Target, an RNA 2',3'-cyclic phosphodiesterase from Methylomonas (possibly a single domain of it): MKRLFFALWPDQNTLSACTTICKQLADCGKPVATNNLHVTLLFLGNINAQQQTELTLGAAKLRNIPTKLVLDRLEFWQKPKVLCLTPGAFDPNFLHFHAELTRIADQSGVITDSRPYRPHATLAKKARYKPDLSVKPVIWQSNGFCLAESLSSPSGVEYKILERWHDIDA

Starting design, a minibinder of 75 residues: QDDDEDFRLYMFAESLLRYLKRFIRRNGLGPYYPIVRFLSKAAKRAIKEGDSEKAYELHDRIRDLLRELKRAARR

Predicted complex (target, then binder):
Amino acid sequence: MKRLFFALWPDQNTLSACTTICKQLADCGKPVATNNLHVTLLFLGNINAQQQTELTLGAAKLRNIPTKLVLDRLEFWQKPKVLCLTPGAFDPNFLHFHAELTRIADQSGVITDSRPYRPHATLAKKARYKPDLSVKPVIWQSNGFCLAESLSSPSGVEYKILERWHDIDA
Amino acid sequence: QDDDEDFRLYMFAESLLRYLKRFIRRNGLGPYYPIVRFLSKAAKRAIKEGDSEKAYELHDRIRDLLRELKRAARR
């Protein structure tokens, strides 16, 4: 069993912009490590080897990968105690692509979250409050999408990218 | 464990709980409600305590219960 999810990983310019904001959040929470910054597309949970194979084959057939977001809001989500960037509006293709990933997961016997999809990038954890901070909008860009594994270690969570997909005709 | 992973588990457990409650109501499976509540509370406690291994185990148990409920609804 592996702890898997589909995600967008940031390009270099996106990473730099997010890191600048993360530094401004250090007084109100624990900034996310730069290597851990991502936008989750679909959380999968515990996945066996057969399911991983089916998910990988299904994901490889997808086209029109949504890789760009304008993250122009800083939100504090009190229950998980995270500070995250969210888009005021986003390309509806994000909803279509999330639905396609959900269909692939369902066909592999993976039960997924049925709530409406909300793209976001977590910048700080263990947050105590929302700072009075005006954020410069971040143009999030990724080079395709990924299947990632969540790994626990004594030093915290680590993510391992298992697969990457790009649009073939891009 | 990190709060981001616990957040994903928490959101997933909450989503499953809402789906299971609707499913139970729609299919007249009221006797299953207490076990759904018990498993959901246990998962939330494990996440709050930072026990990701137990949270994943309980989440798998909730997935198994959904499969059982689907079978029960066909009877």
């Amino acid at each position: 069993m592996k702890r898997l999810f589909f995600a967008l990983w940031p390009d270099q310019n996106t990473l730099s912009a997010c890191t600048t904001i993360c530094k401004q959040l250090a007084d109100c929470g624990k900034p996310v490590a730069t290597n851990n910054l991502h936008v989750t597309l679909l959380f999968l949970g515990n996945i066996n080897a057969q399911q991983q194979t089916e998910l990988t084959l299904g994901a490889a057939k997808l086209r029109n990968i949504p890789t760009k977001l304008v993250l122009d809001r800083l939100e504090f989500w009190q229950k998980p105690k995270v500070l995250c960037l969210t888009p005021g509006a986003f390309d509806p293709n994000f909803l279509h692509f999330h639905a396609e990933l959900t269909r692939i997961a369902d066909q592999s016997g993976v039960i997924t979250d049925s709530r409406p999809y909300r793209p976001h990038a977590t910048l700080a954890k263990k947050a105590r409050y929302k700072p009075d901070l005006s954020v410069k909008p971040v143009i999030w860009q990724s080079n395709g999408f990924c299947l990632a594994e969540s790994l626990s270690s004594p030093s915290g969570v680590e993510y391992k990218i298992l697969e990457r997909w790009h649009d073939i005709d891009a | 464990q990190d709060d981001d992973e616990d957040f994903r588990l928490y959101m997933f457990a909450e989503s499953l709980l809402r789906y299971l409650k609707r499913f139970i109501r729609r299919n007249g499976l009221g006797p299953y409600y207490p076990i759904v509540r018990f498993l959901s509370k246990a998962a939330k406690r494990a996440i709050k305590e930072g026990d990701s291994e137990k949270a994943y185990e309980l989440h798998d148990r909730i997935r198994d219960l959904l499969r059982e409920l689907k079978r029960a609804a066909r009877r």

The site comprised target strands carrying R3, T40 and F43 to N46, together with loops that included P80 and the stretch from I111 to R115. The binder met it with helices 1 and 3 and its N-terminal loop. The structures and binding outcomes described here were all computed, and none was measured.

Each mutant was made from, and compared with, the best design so far, called the template. Replaced residues belong to the binder, and the partners they contact belong to the target.

## Mutant 1: R8L/R18Y

In helix 1, R8 hydrogen-bonded to target T40 and lay against F43, while R18 had no consistent partner. The mutant was a poorer predicted binder and was discarded. It could not be placed confidently on the target. Leucine removes the polar group that faced T40, which may have mattered, although R18Y could also have contributed.

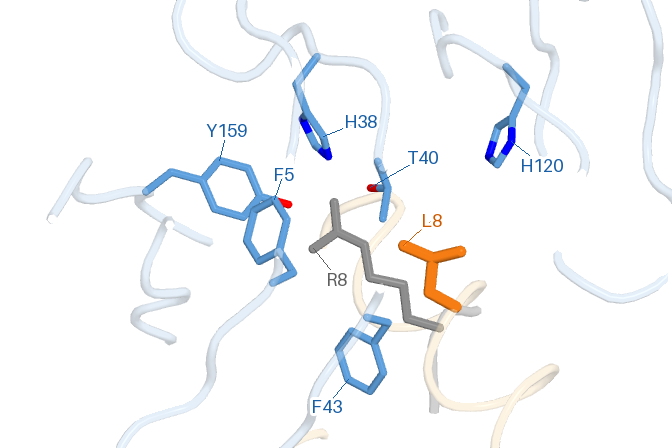
R8L near target T40, F43 and H120, with the old side chain gray, the new one orange and target residues blue. Throughout, dashed lines are the polar contacts of just the one model drawn; a bond that most other predictions lack is treated as absent in the text.

## Mutant 2: E53D

E53, in helix 3, formed a salt bridge with target R3. Shortening it to aspartate raised predicted affinity, and this mutant became the template. The bridge persisted, and binder D4 came to rest on target T122, while R63 lost its bond to the N46 backbone. A shorter acid may hold the same charge pair with less flexibility to give up.

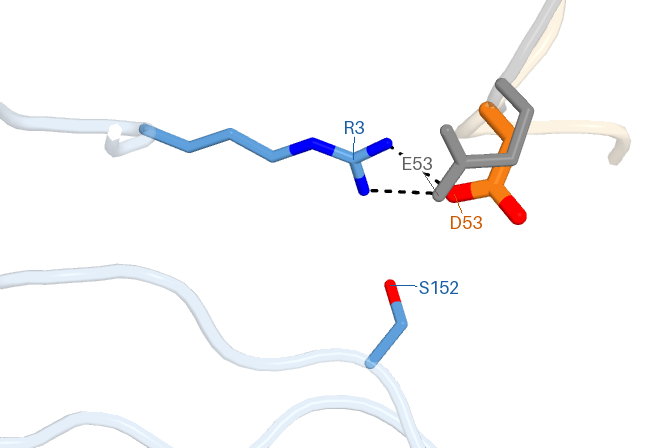
E53D beside target R3 and S152.

## Mutant 3: D2G/R8E

D2, in the N-terminal loop, rested on target V157, and R8 both packed and hydrogen-bonded with T40. The pair was predicted to be advantageous and was carried forward. G2 only grazed target K125, E8 lay against F43, and binder D3 took over the V157 contact. An acid may suit a position near target H38, R115 and H120 better than arginine does, but glycine may also have helped the loop settle.

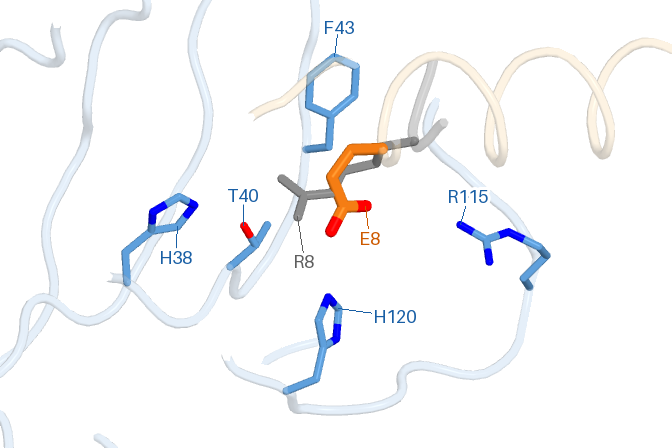
R8E among target H38, T40, F43, R115 and H120.

## Mutant 4: L9I/Y56E/R63K

L9 in helix 1 and Y56 in helix 3 both contacted target F43, with Y56 also covering R3, G45 and N46. R63 bonded to the backbone of target L44, N46 and I111. Predicted affinity was far lower, and the template stood. No reliable binding mode emerged. Glutamate lacks tyrosine's broad ring, lysine offers fewer hydrogen-bond donors than arginine, and isoleucine branches closer to the backbone than leucine, so any of the three could have been responsible.

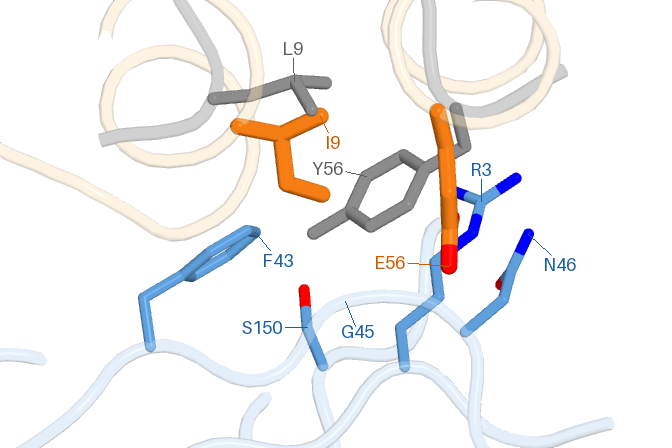
Y56E and L9I near target R3, F43, G45 and N46, with the mutant laid onto the earlier pose.

## Mutant 5: D60Y

D60, in helix 3, lay against target N46 and hydrogen-bonded to it. This single replacement was predicted to be severely damaging and was rejected. The binder's position became uncertain. A small carboxylate is a good acceptor for an asparagine amide, and the bulky ring probably could neither reproduce that bond nor fit the space.

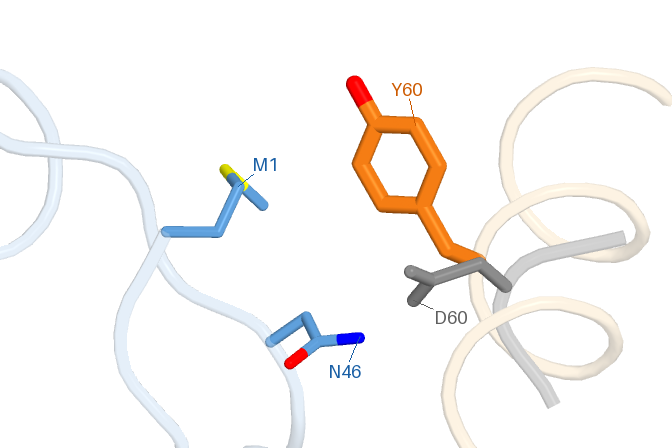
D60Y beside target M1 and N46.

## Mutant 6: Y19R/S52D

Y19, in helix 1, had no lasting target contact, and S52, in helix 3, only brushed target R3 and S152. The result was a poorer predicted binder, which was set aside. R19 lightly touched target I111 and T112, and D52 gained a hydrogen bond to S152. These contacts did not explain the decline.

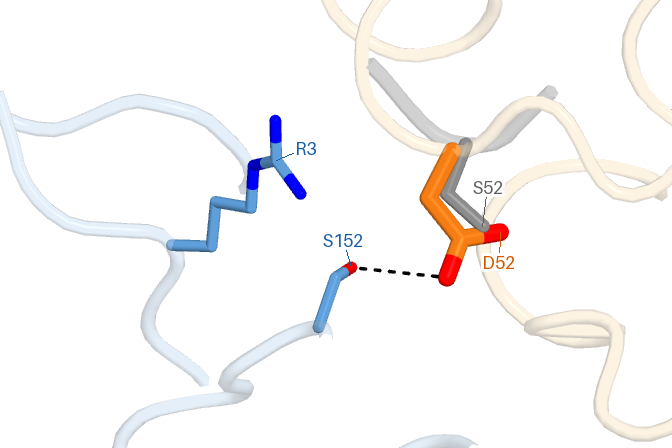
S52D beside target R3 and S152.

## Mutant 7: Q1S/F7W/S52D

F7, in helix 1, sat against target W77, P80, V82 and H120. Q1 made only glancing contact with K126, as did S52 with R3 and S152. Predicted affinity was higher, and all three replacements entered the template.

W7 kept the phenylalanine's partners and added a hydrogen bond to target T122, while binder E8 bonded to T40. S1 and D52 remained peripheral. The indole, with its larger surface and NH donor, was the likeliest source of the gain, though it was not tested alone.

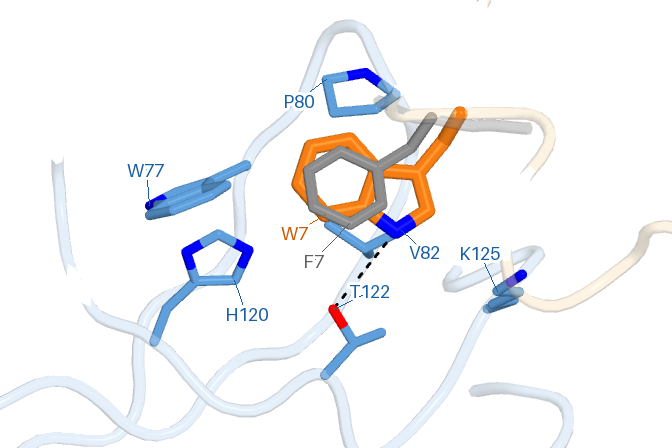
F7W among target W77, P80, V82, H120 and T122.

## Mutant 8: W7Q/E8S/M11F

Along helix 1, W7 occupied the target's W77 pocket, E8 hydrogen-bonded to T40 and H120, and M11 lay on K79 and P80. The combination was predicted to be very damaging, so the template was unchanged. The binder shifted, Q7 and S8 found no stable partners, and F11 retained only K79. Losing the aromatic anchor together with the neighbouring hydrogen bonds probably unseated the helix.

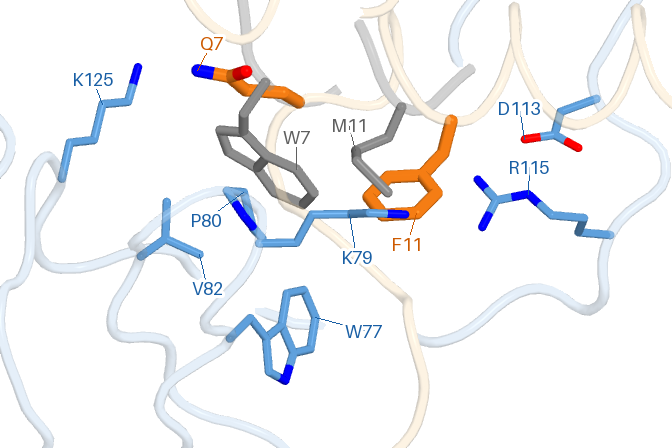
W7Q and M11F near target W77, K79, P80, V82 and R115.

## Mutant 9: M11D/H59I

M11 rested on target K79 and P80, whereas H59, in helix 3, scarcely reached F43 and L44. This mutant was a better predicted binder and became the template. D11 formed a salt bridge with target R115, and binder S15 gained hydrogen bonds to D113 and R115. I59 stayed marginal. An acid facing this basic patch plausibly drove the improvement, although a contribution from H59I could not be excluded.

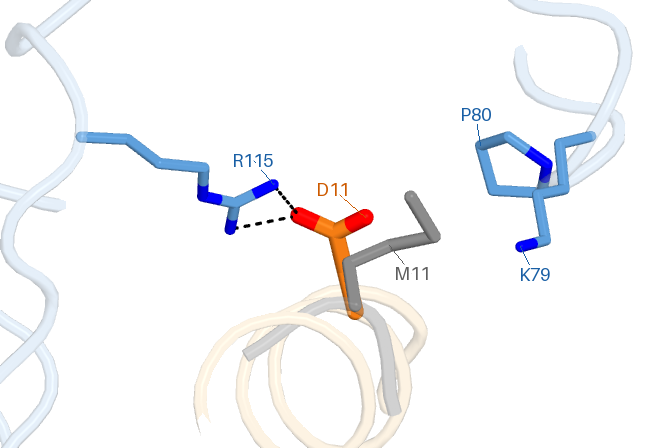
M11D near target K79, P80 and R115.

## Mutant 10: D3F/D60S

D3, in the N-terminal loop, formed salt bridges with target K30 and K126, and D60 bonded to N46. Predicted affinity fell, and neither replacement was kept. F3 found no regular partner, and S60 hardly reached N46. Serine was probably too short to stand in for aspartate, but the lost salt bridges may have added to the cost.

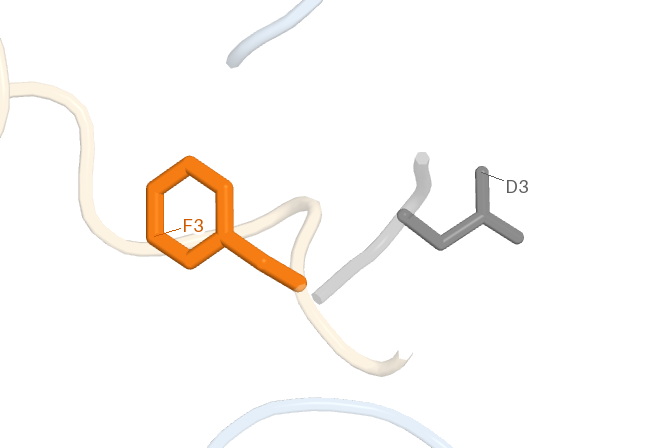
D3F, with the old binder laid onto the new pose and no target residue close enough to be drawn.

## Mutant 11: E8T/D60T

Both acids were hydrogen-bonded to the target, E8 to T40 and H120 and D60 to N46. The double threonine mutant was a much poorer predicted binder and was dropped. T60 still bonded to N46, but the binder moved. T8 lay on target W77 and P80, and binder W7 left P80, V82 and T122 for P116 and Y117. This suggested that glutamate's reach helped keep helix 1 in register, though threonine's weaker helix preference could have mattered at either position.

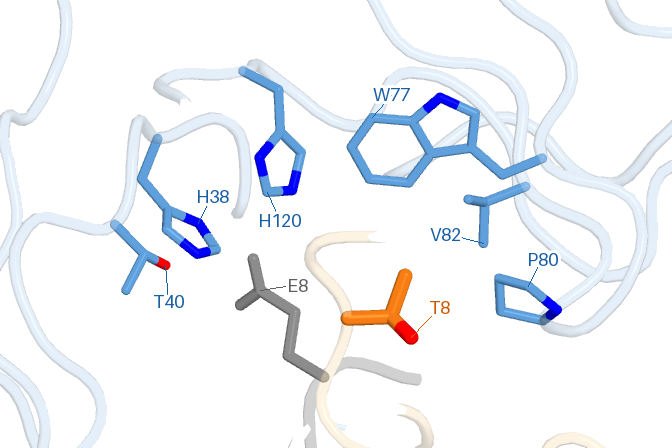
E8T near target T40, W77, P80 and H120.

## Mutant 12: E57D

E57, in helix 3, made no persistent contact with the target. Predicted affinity was essentially unchanged, and the template was retained. D57 was equally unengaged, so the length of this acid appeared to matter little.

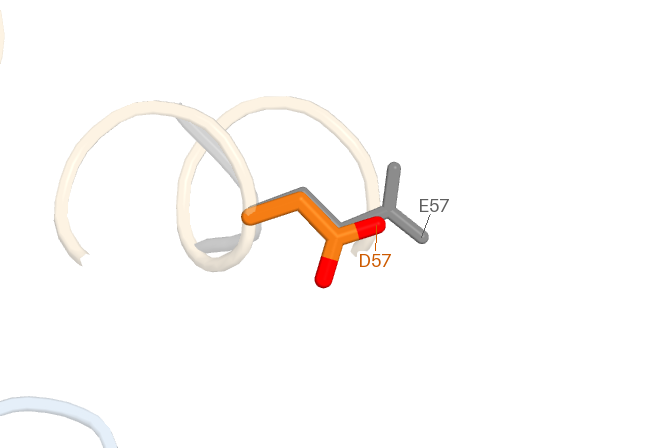
E57D, with no target residue close enough to be drawn.

## Mutant 13: F12N/R67S

F12, in helix 1, packed against target F43, T112 and D113, and R67, in helix 3, hydrogen-bonded to the G109 backbone. Replacing both lowered predicted affinity sharply, and the mutant was rejected. Its placement on the target was unreliable. A small polar side chain at position 12 probably left F43 poorly covered, while serine at 67 was likely too short to reach G109.

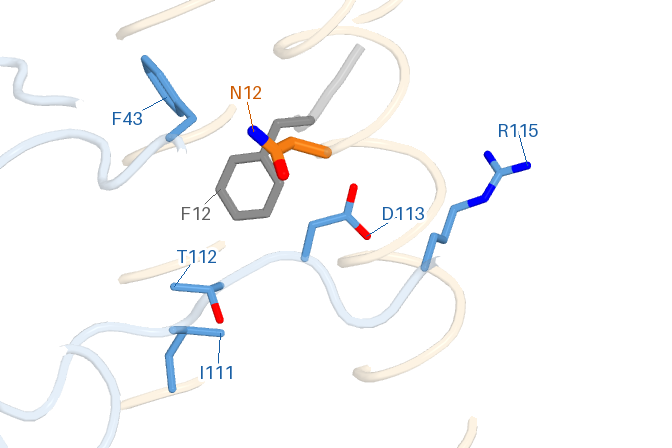
F12N near target F43, T112 and D113.

## Mutant 14: I59V/R63A

I59 just touched target F43, whereas R63 lay on I111 and bonded to the backbone of L44 and I111. The pair was predicted to be damaging and was not adopted. A63 still touched I111 but lacked the hydrogen bonds, V59 lost contact, and binder L66 came off I111. Removal of the guanidinium group seemed the likelier cause, since position 59 had made so little contact.

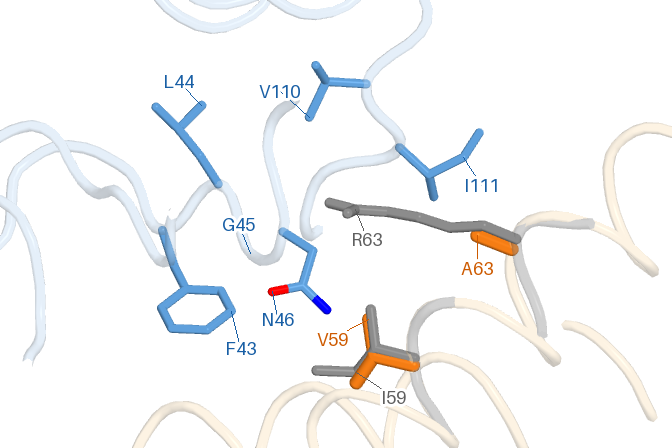
R63A and I59V near target F43, L44 and I111.

## Mutant 15: D11E/D52E/Y56P

D11 paired with target R115, D52 grazed R3, and Y56 spanned R3, F43, G45 and N46. A far poorer predicted binder resulted, leaving the template in place. No credible complex was obtained. The acid replacements preserved charge, so proline was the main suspect, because it removes the ring and tends to break a helix.

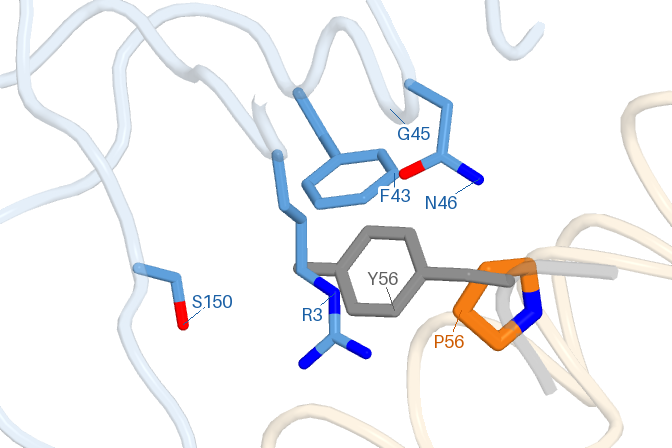
Y56P near target R3, F43, G45 and N46.

## Mutant 16: D3N/R18E

D3 bridged to target K30 and K126, while R18 sat near the similarly charged K79 and R115. The replacements were predicted to be tolerated but gave no clear gain and were not kept. N3 made a backbone hydrogen bond to target K125, and E18 had no settled partner. Relief of repulsion may have offset the lost salt bridges, or both effects may have been small.

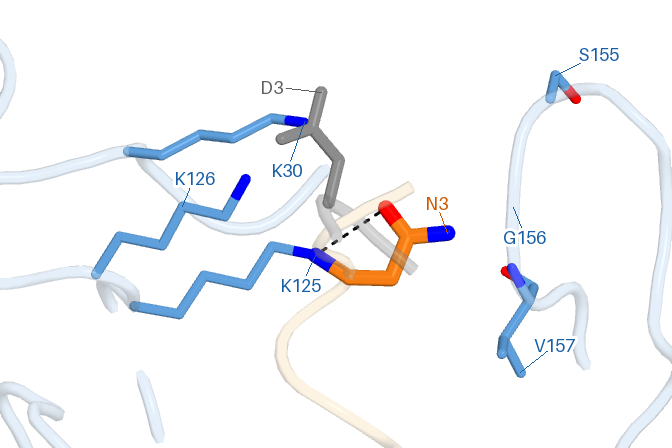
D3N near target K30, K125 and K126.

## Mutant 17: Y19R

In this template, Y19 lightly touched target S114. Arginine left predicted affinity about the same, so tyrosine stayed. R19 bonded to the backbone of target T112 and binder R67 packed on I111, but the contacts of binder S15 with D113 and of L66 with I111 were lost. These gains and losses may have cancelled.

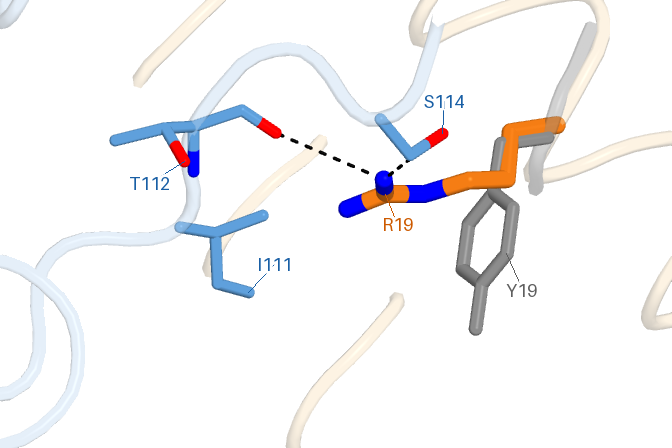
Y19R beside target I111, T112 and S114.

## Mutant 18: D3Q/R18D

D3 again began paired with target K30 and K126, and R18 close to K79 and R115. The mutant was neither a better nor a poorer predicted binder, and the template remained. Q3 skimmed target K125 and V157, and D18 was unengaged. As with mutant 16, the salt bridges of D3 appeared dispensable, at least when position 18 was acidic.

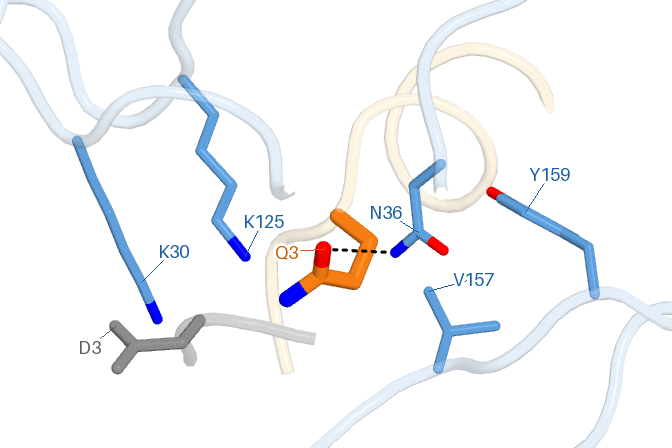
D3Q near target K30, K125 and V157, with the old binder laid onto the new pose.

## The resulting design

The best design was mutant 9, which combined Q1S, D2G, F7W, R8E, M11D, S52D, E53D and H59I. Its predicted affinity was far higher than that of the starting design, and its interface was modelled with confidence.

Final sequence: SGDDEDWELYDFAESLLRYLKRFIRRNGLGPYYPIVRFLSKAAKRAIKEGDDDKAYELIDRIRDLLRELKRAARR

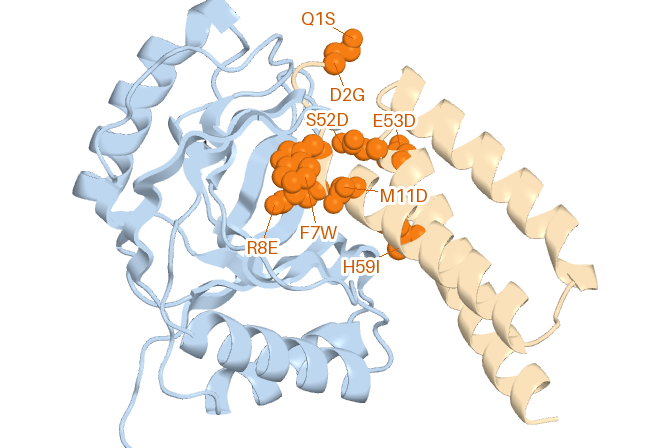
The final complex, with the target pale blue, the binder pale orange and side chains that differ from the start as orange spheres.

The predictions favored aromatic anchors flanked by well-placed polar groups. On helix 1, these were tryptophan at binder position 7 for the target's W77 pocket and T122, glutamate at 8 for T40 and H120, aspartate at 11 for R115, and phenylalanine at 12, beside L9, for F43. On helix 3, they were aspartate at 53 for target R3, tyrosine at 56 across F43, G45 and N46, aspartate at 60 for N46, and arginine at 63 for the L44 and I111 backbone. Only the preferences at 53 and 60 rested on single replacements, and the others were inferred from combinations.

Binder positions 3, 18, 19 and 57 had some latitude, and extra contacts at the rim did not reliably raise predicted affinity. The predictions argued against replacing the aromatic anchors with polar residues, shortening the side chains at 8 or 63, introducing bulk at 60, or placing proline within helix 3.